Interviewer: This site mixes acidic side chains with exposed hydrophobic ones, so a binder has to cover greasy surface without stranding charges away from water. The target is a thioredoxin family protein from Streptomyces vinaceus, and the binder is a nanobody, numbered sequentially along its chain.

The target sequence is: MTNYLLFTSTTCGPCKFAKPTIHRVAIEKDVSVDDVVFQEAEGDSMFEVYEVSMVPTLMAIGEDDKEIERLVGKFTASAIGEFMEKTK

The starting nanobody is: QVQLQESGGGLEQPGGSLRLSCATSGVTSDIHVIGWYRQAPGKQRELVATFIGRRRIYYADFVEGRFTISRDNAKNTVYLQMNGLRPEDTAVYYCHAAVRDRAERIFLDYWGQGTQVTVSS

Co-folded model of the target and the binder:
């Protein structure tokens, strides 16, 4: 079962639009999304271990906890939906 | 809701060995990332080695095969076996976990208090 991680920060303007859209589409696609919020502190481990340098980033994670694919920069409902169908 | 307690630090000679332990308590089934960071005086904290999920392991390049992370789930304990110790390994070593909060669907970071590792020059 594919899981999704949504990487954001509290100071990220684009995240304000992308986050609610992603969660709405996730409900429509019947998939689970967990939020990972950048803490701006040493040891933001999820960002380090998954090598995330930009927000917002939506990542599909396989059953082996490895990245399948990530979506950056195109957070329309259509793009999110296509990404989720492709990776779920 | 997760607590981490390190032990096993100390003073060693170059080429020596130490085994660090991190005892975990609380809701350990929600731990996604668990491992070790270190911080030397005047430097930023850096990732040393960690488990990601059930089976993935990450090691920083500077480890160069000298350290091995392992765990004993029956004891809720994560270990860092440190061999071939060098003076530049001198640091406070911190156990760290990223834990899923299922109700909030967010990850939270937890840290131990740290254990000092000193390798004589």
């Amino acid at each position: 079962m594919t899981n999704y991680l949504l990487f954001t920060s509290t100071t990220c303007g684009p995240c304000k639009f992308a986050k609610p859209t992603i969660h709405r589409v996730a409900i429509e696609k019947d998939v689970s999304v967990d939020d990972v919020v950048f803490q701006e502190a040493e040891g933001d481990s999820m960002f380090e271990v998954y090598e995330v340098s930009m927000v917002p980033t939506l990542m599909a994670i396989g059953e082996d906890d490895k990245e399948i694919e990530r979506l950056v920069g195109k957070f329309t409902a259509s793009a999110i939906g296509e990404f989720m169908e492709k990776t779920k | 809701q997760v607590q981490l307690q390190e032990s096993g630090g100390g003073l060693e000679q170059p080429g020596g060995s130490l085994r660090l332990s991190c005892a975990t308590s609380g809701v350990t089934s929600d731990i996604h990332v668990i491992g070790w960071y270190r911080q030397a005086p005047g430097k930023q904290r850096e990732l040393v080695a960690t488990f990601i999920g059930r089976r993935r392991i990450y090691y920083a390049d500077f480890v160069e095969g000298r350290f091995t992370i392992s765990r004993d789930n029956a004891k809720n304990t994560v270990y860092l076996q440190m061999n071939g110790l060098r003076p530049e390994d001198t640091a406070v070593y911190y156990c760290h976990a990223a834990v899923r909060d299922r109700a909030e669907r967010i990850f939270l970071d937890y840290w131990g208090q740290g254990t000092q590792v000193t390798v004589s020059s």

How do they meet?

Designer: The binder's CDR1 and CDR2 face a target helix bearing Met46, Val49 and Tyr50, and a loop bearing Asp65. CDR3 runs along the target strand around Asp35. All structures and binding effects here are computed predictions, not measurements.

Interviewer: Is a variant with G53W, R54K, I106L and F107W likely to gain or lose affinity?

Designer: Likely to lose a great deal. Binder Phe107 originally rests against target Leu5, Asp34, Val36 and Met46, and binder Arg54 makes a backbone hydrogen bond to target Asp65. The variant has no reliable modelled placement. The tryptophans may crowd the interface, but no swap can be singled out.

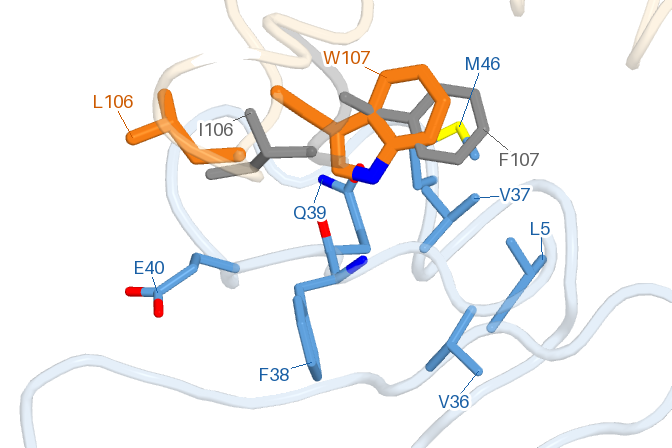
F107W and I106L near target Leu5, Val36, Val37 and Met46, with old side chains gray, new ones orange and target residues blue. Each close-up shows one of several predicted models, with close polar atoms joined by dashes; the description keeps to bonds found in a majority of the models.

Interviewer: Does G53S alone raise, lower or preserve binding?

Designer: It lowers predicted binding. Glycine in CDR2 only grazes target Asp65. Serine presses against it, but binder Arg54 loses its backbone bond to that aspartate, suggesting that the added side chain disturbs the loop's fit.

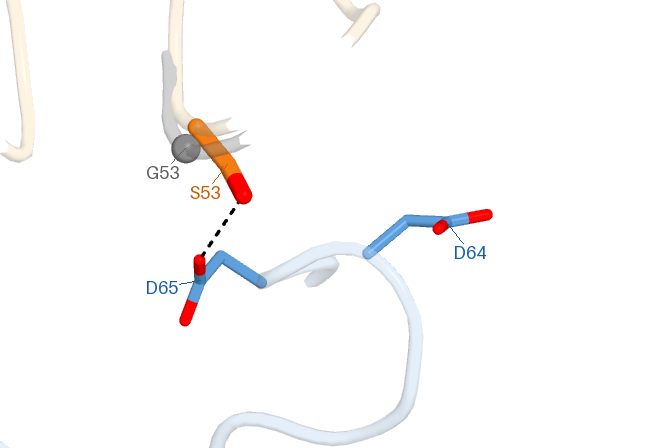
G53S beside target Asp64 and Asp65.

Interviewer: Does binding get worse or better with V33A?

Designer: Worse, most likely. This CDR1 valine lightly touches target Ser45, Met46 and Val49, while alanine makes no lasting contact. New salt bridges elsewhere apparently cannot make up for the shorter reach toward the helix.

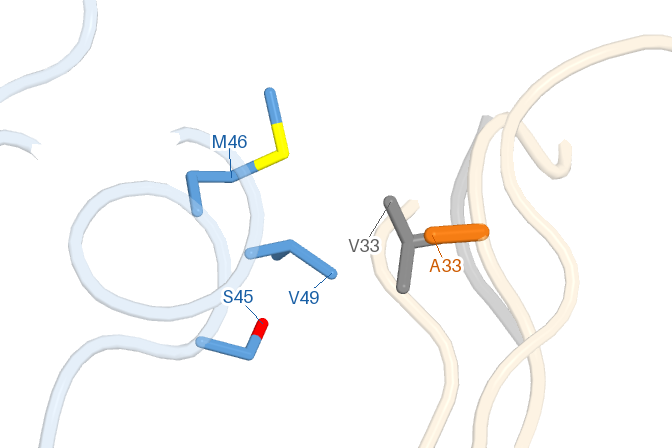
V33A facing target Ser45, Met46 and Val49.

Interviewer: Does I52Y improve binding?

Designer: Yes, in the prediction, and it enters the working design. Both side chains lie against target Val49 and Tyr50, but the broad ring may cover them better. Hydrogen bonds also rearrange: binder Tyr58 gains one to target Glu48, while binder Tyr37 switches from that glutamate to the target's Ser45 backbone.

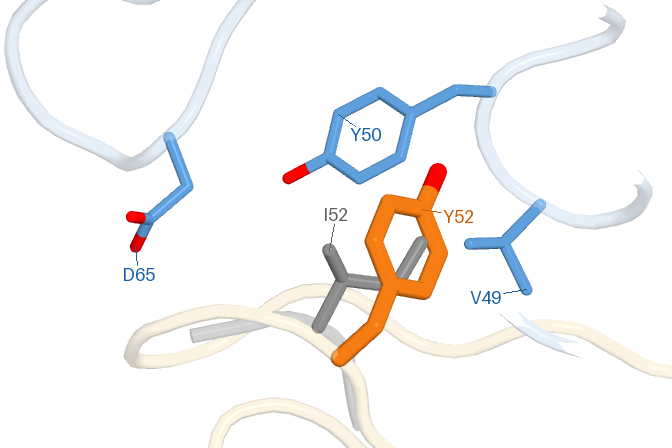
I52Y with target Val49, Tyr50 and Asp65.

Interviewer: With Tyr52 in place, should R105Y gain or lose affinity?

Designer: It is expected to lose heavily. Either residue in CDR3 bonds backbone to backbone with target Asp35, so the contacts don't explain the drop. Removing a positive charge near an acidic strand is one possible cause.

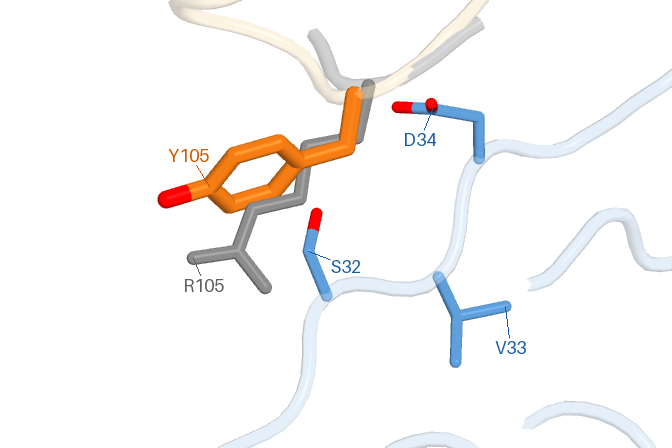
R105Y alongside target Ser32, Val33 and Asp34.

Interviewer: Does F107V raise, lower or preserve binding?

Designer: It sharply lowers predicted binding. Valine keeps the backbone bond to target Asp35 and still touches Val36, but gives up the ring's contacts with target Leu5, Asp34 and Met46. It seems too short to span strand and helix.

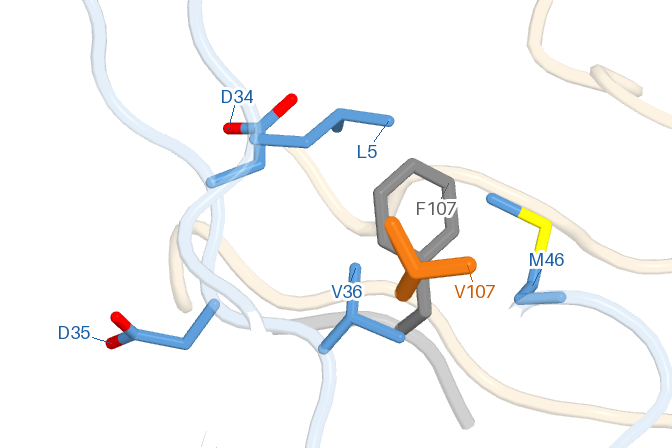
F107V among target Leu5, Asp34, Asp35, Val36 and Met46.

Interviewer: Is binding worse or better with V33A, Y52P, R55D and R105G together?

Designer: Much worse, most likely, with no dependable bound arrangement. The swaps remove side chains covering target Met46, Val49 and Tyr50, and put an acid where binder Arg55 pairs with target Asp64. Lost packing and charge repulsion could both contribute.

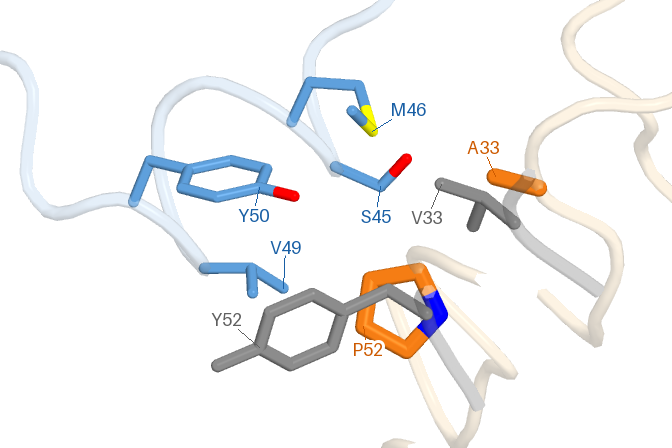
Y52P and V33A near target Ser45, Met46, Val49 and Tyr50.

Interviewer: Does G53K improve binding?

Designer: No, predicted binding is far worse. Lysine looks like a natural partner for target Asp65, which the glycine brushes, yet no credible complex emerges. In this loop, room or backbone shape may matter more than opposite charge.

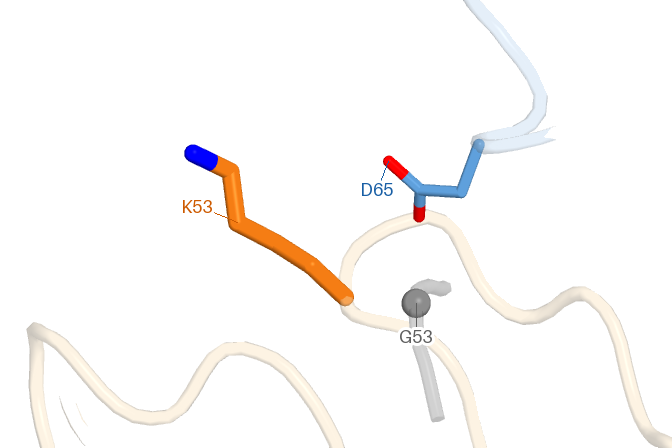
G53K next to target Asp65.

Interviewer: Is H32Y likely to gain or lose affinity?

Designer: Likely to gain, and it joins I52Y in the working design. The CDR1 histidine touches target Met46 and Asp65 and hydrogen-bonds to target Tyr50. Tyrosine keeps all that, adding packing against Tyr50 and a hydrogen bond to Asp65. A ring tipped with a hydroxyl plausibly suits this border between greasy helix and acidic loop.

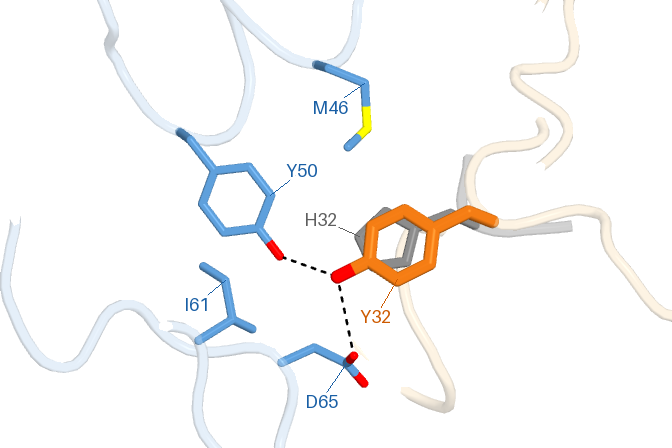
H32Y amid target Met46, Tyr50, Ile61 and Asp65.

Interviewer: Do T50I, G53P, R56I and F107Y together raise, lower or preserve binding?

Designer: They greatly lower computed binding, and the nanobody's placement becomes uncertain. Binder Thr50 only skims target Val49 beforehand, whereas Arg56 leans on the target's loop and Phe107 on its strand and helix. Proline could distort CDR2, or tyrosine could bury a hydroxyl, but this round cannot separate the causes.

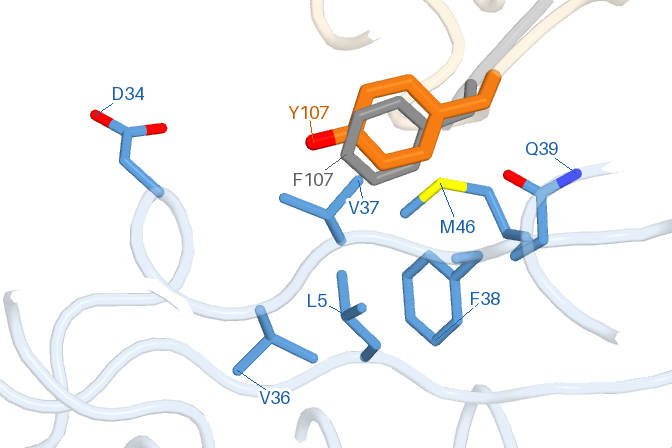
F107Y near target Leu5, Asp34, Val36 and Met46.

Interviewer: Does binding get worse or better with R56G?

Designer: Far worse, most likely. The CDR2 arginine lies along target Asp65 and Lys66, and glycine holds no stable contact here. With the neighbouring residues as they are, new contacts from binder Leu47 and Asp109 apparently fail to compensate.

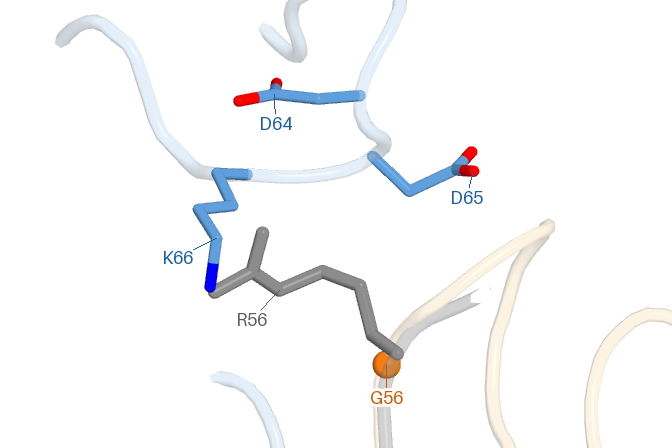
R56G beside target Asp64, Asp65 and Lys66.

Interviewer: Does combining Y32F, G53Q, A98K and R105Q improve binding?

Designer: No, it is predicted to be much worse, with no trustworthy complex to inspect. Phenylalanine lacks the hydroxyl of binder Tyr32, which bonds to target Tyr50 and Asp65, and lysine adds bulk near target Ser45 and Met46. Any of the swaps could be responsible.

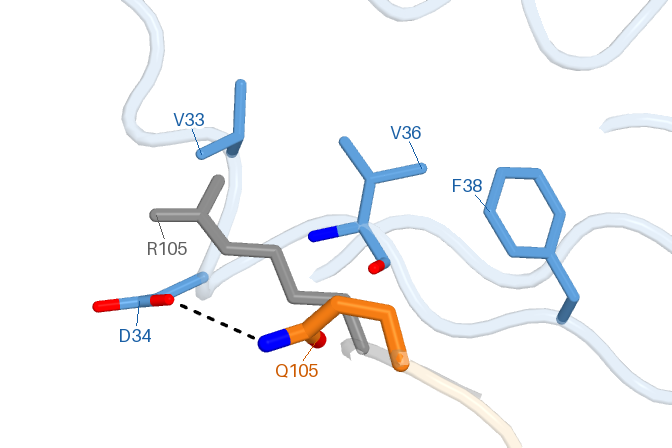
R105Q with target Val33, Asp34, Val36 and Phe38.

Interviewer: Would V33N, G53R, R56A and F107V together gain or lose affinity?

Designer: They would probably lose a lot, and no clear binding mode is found. The swaps alter side chains that meet target Met46, Asp65 and Lys66. F107V is already costly alone, though its share here is unknown.

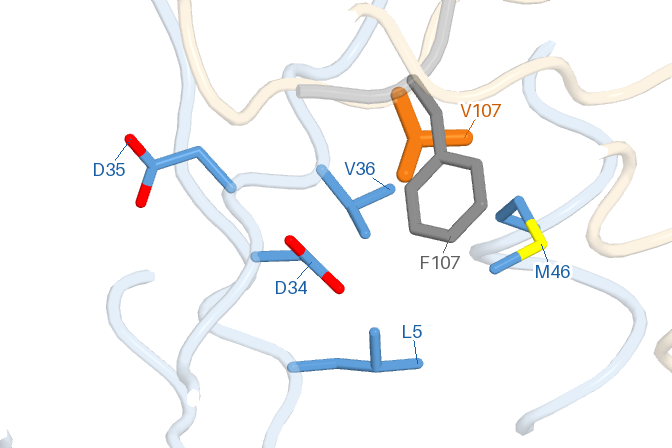
F107V facing target Leu5, Asp34, Val36 and Met46.

Interviewer: Does G53E raise, lower or preserve binding?

Designer: It lowers modelled binding steeply in this working design. Glutamate brings bulk and negative charge to a spot that just reaches target Asp65. Either might be the trouble, but without a convincing complex that remains a guess.

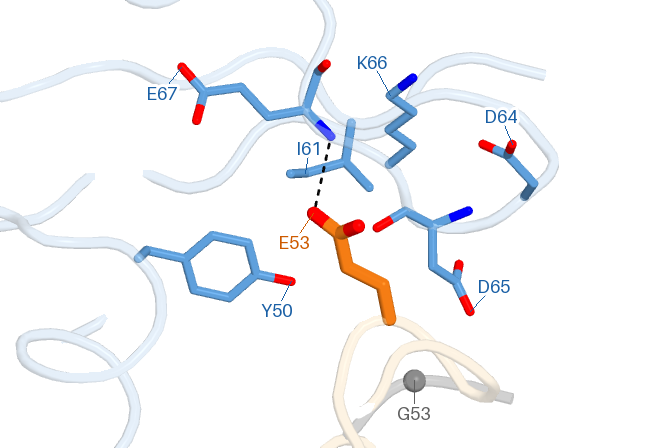
G53E near target Tyr50, Asp64, Asp65 and Lys66.

Interviewer: Is binding worse or better with Y52Q?

Designer: Much worse, most likely. Glutamine still meets target Val49 and Tyr50 and even adds a hydrogen bond to the Val49 backbone. However, binder Tyr32 loses its bonds to target Tyr50 and Asp65. The ring at 52 may both cover the helix and help position Tyr32.

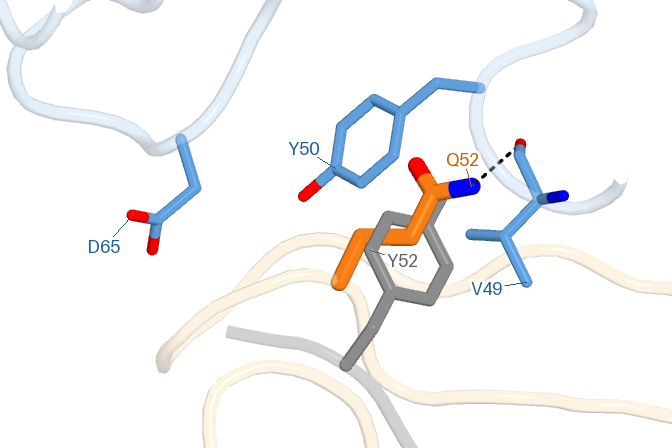
Y52Q beside target Val49, Tyr50 and Asp65.

Interviewer: Does A98Y improve binding?

Designer: No, predicted binding falls a long way, and the nanobody finds no definite position. This CDR3 alanine sits just within reach of target Ser45 and Met46, so there may be no space for a ring.

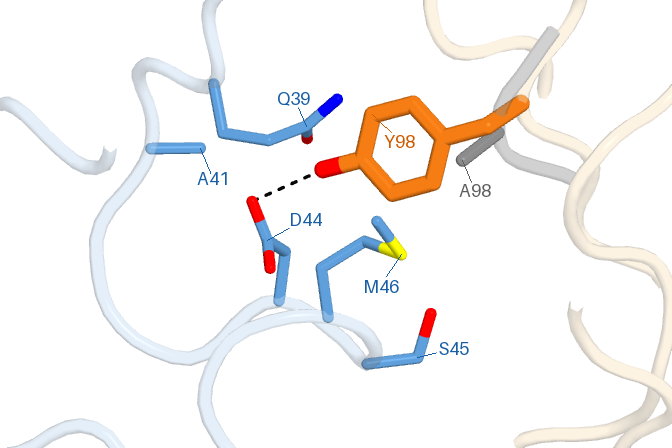
A98Y near target Asp44, Ser45 and Met46.

Interviewer: Is a variant with Y32R, R54H, R105H and I106N likely to gain or lose affinity?

Designer: Likely to lose heavily. Both histidines keep the existing backbone bonds, and binder Arg32 forms a salt bridge with target Asp65. But it no longer packs against target Tyr50, and binder Asn106 lets go of target Val37. Lost hydrophobic contact may outweigh the new charge pair.

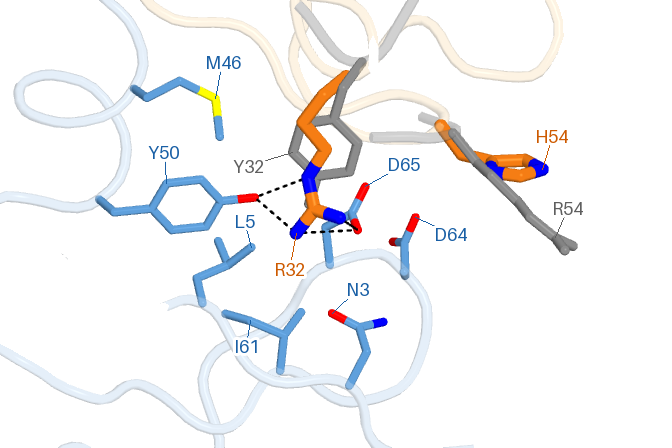
Y32R and R54H among target Met46, Tyr50, Asp64 and Asp65.

Interviewer: Do V33L, G53E, R56G and I106L together raise, lower or preserve binding?

Designer: They raise predicted binding, and all enter the working design. Binder Leu33 covers target Ser45, Met46 and Val49, where valine engages only Met46. Binder Gly56 trades arginine's packing for a backbone bond to target Asp65, which Glu53 hardly touches. Binder Leu106 keeps target Val37 but releases Asp35. Elsewhere, binder Arg54 reaches target Met1 and Glu63, while binder Tyr32 loses its bond to Asp65.

G53E and R56G each fare very badly alone, so context matters. Perhaps fuller helix packing and a flexible glycine let CDR2 settle differently, but no single swap can take the credit.

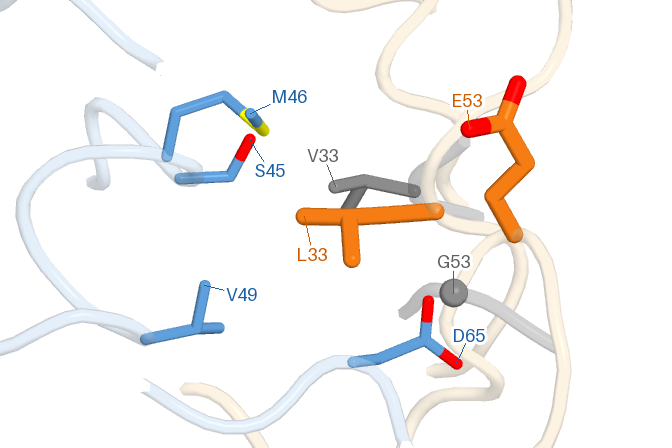
V33L and G53E with target Ser45, Met46, Val49 and Asp65.

Interviewer: From there, does binding get worse or better with G56D?

Designer: Far worse, most likely. Glycine's backbone bond to target Asp65 disappears, and aspartate finds no steady partner. Binder Arg100 also loses its salt bridge to target Asp34. Repulsion from the acidic loop or reduced backbone freedom could explain it.

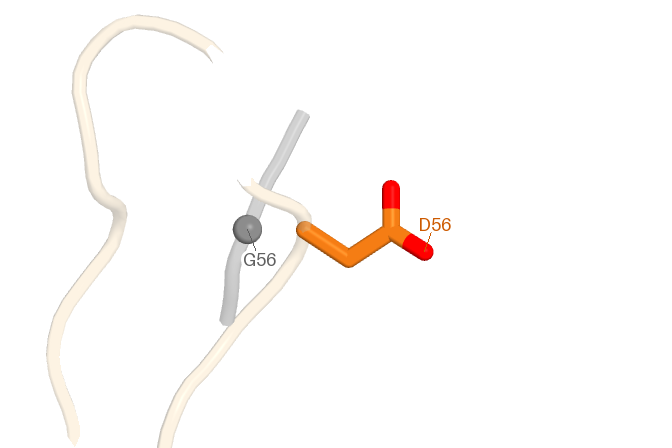
G56D, with the old binder laid onto the new pose and no target residue close enough to draw.

Interviewer: Which design comes out best overall?

Designer: The one carrying H32Y, V33L, I52Y, G53E, R56G and I106L. It is predicted to bind far better than the start, with a confidently modelled interface.

Its sequence is: QVQLQESGGGLEQPGGSLRLSCATSGVTSDIYLIGWYRQAPGKQRELVATFYERRGIYYADFVEGRFTISRDNAKNTVYLQMNGLRPEDTAVYYCHAAVRDRAERLFLDYWGQGTQVTVSS

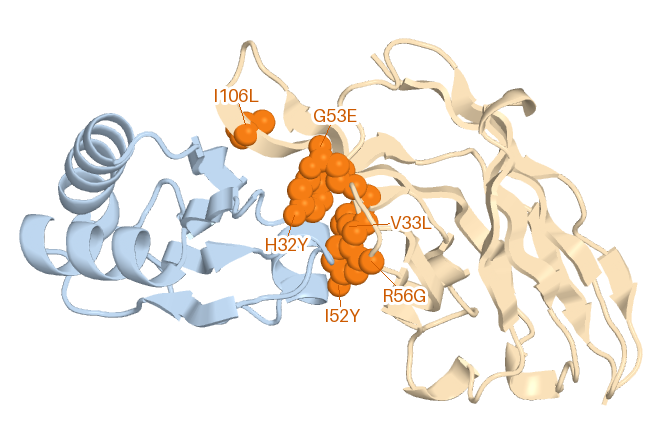
The whole final complex, with the target pale blue, the binder pale orange and side chains that differ from the start as orange spheres.

Interviewer: What does this target want from a binder?

Designer: The predictions favor hydrophobic cover over the target's Met46, Val49 and Tyr50: tyrosines at binder positions 32 and 52, and an aliphatic side chain larger than alanine at 33. Along the target strand, they favor binder Phe107 reaching across to the helix, with arginine retained at 105. The best design also sets binder Leu106 against target Val37 and pairs binder Arg100 with target Asp34.

At target Asp65, that design uses backbone hydrogen bonds from binder residues 54 to 56. Its Glu53 and Gly56 are favored only as part of the combination with Leu33 and Leu106; otherwise, glycine at 53 and arginine at 56 do better.

The predictions argue against a bulky ring at binder position 98, valine at 107, glutamine at 52 and aspartate at 56. Acidic as the site is, they give no support to adding positive charge without regard to fit.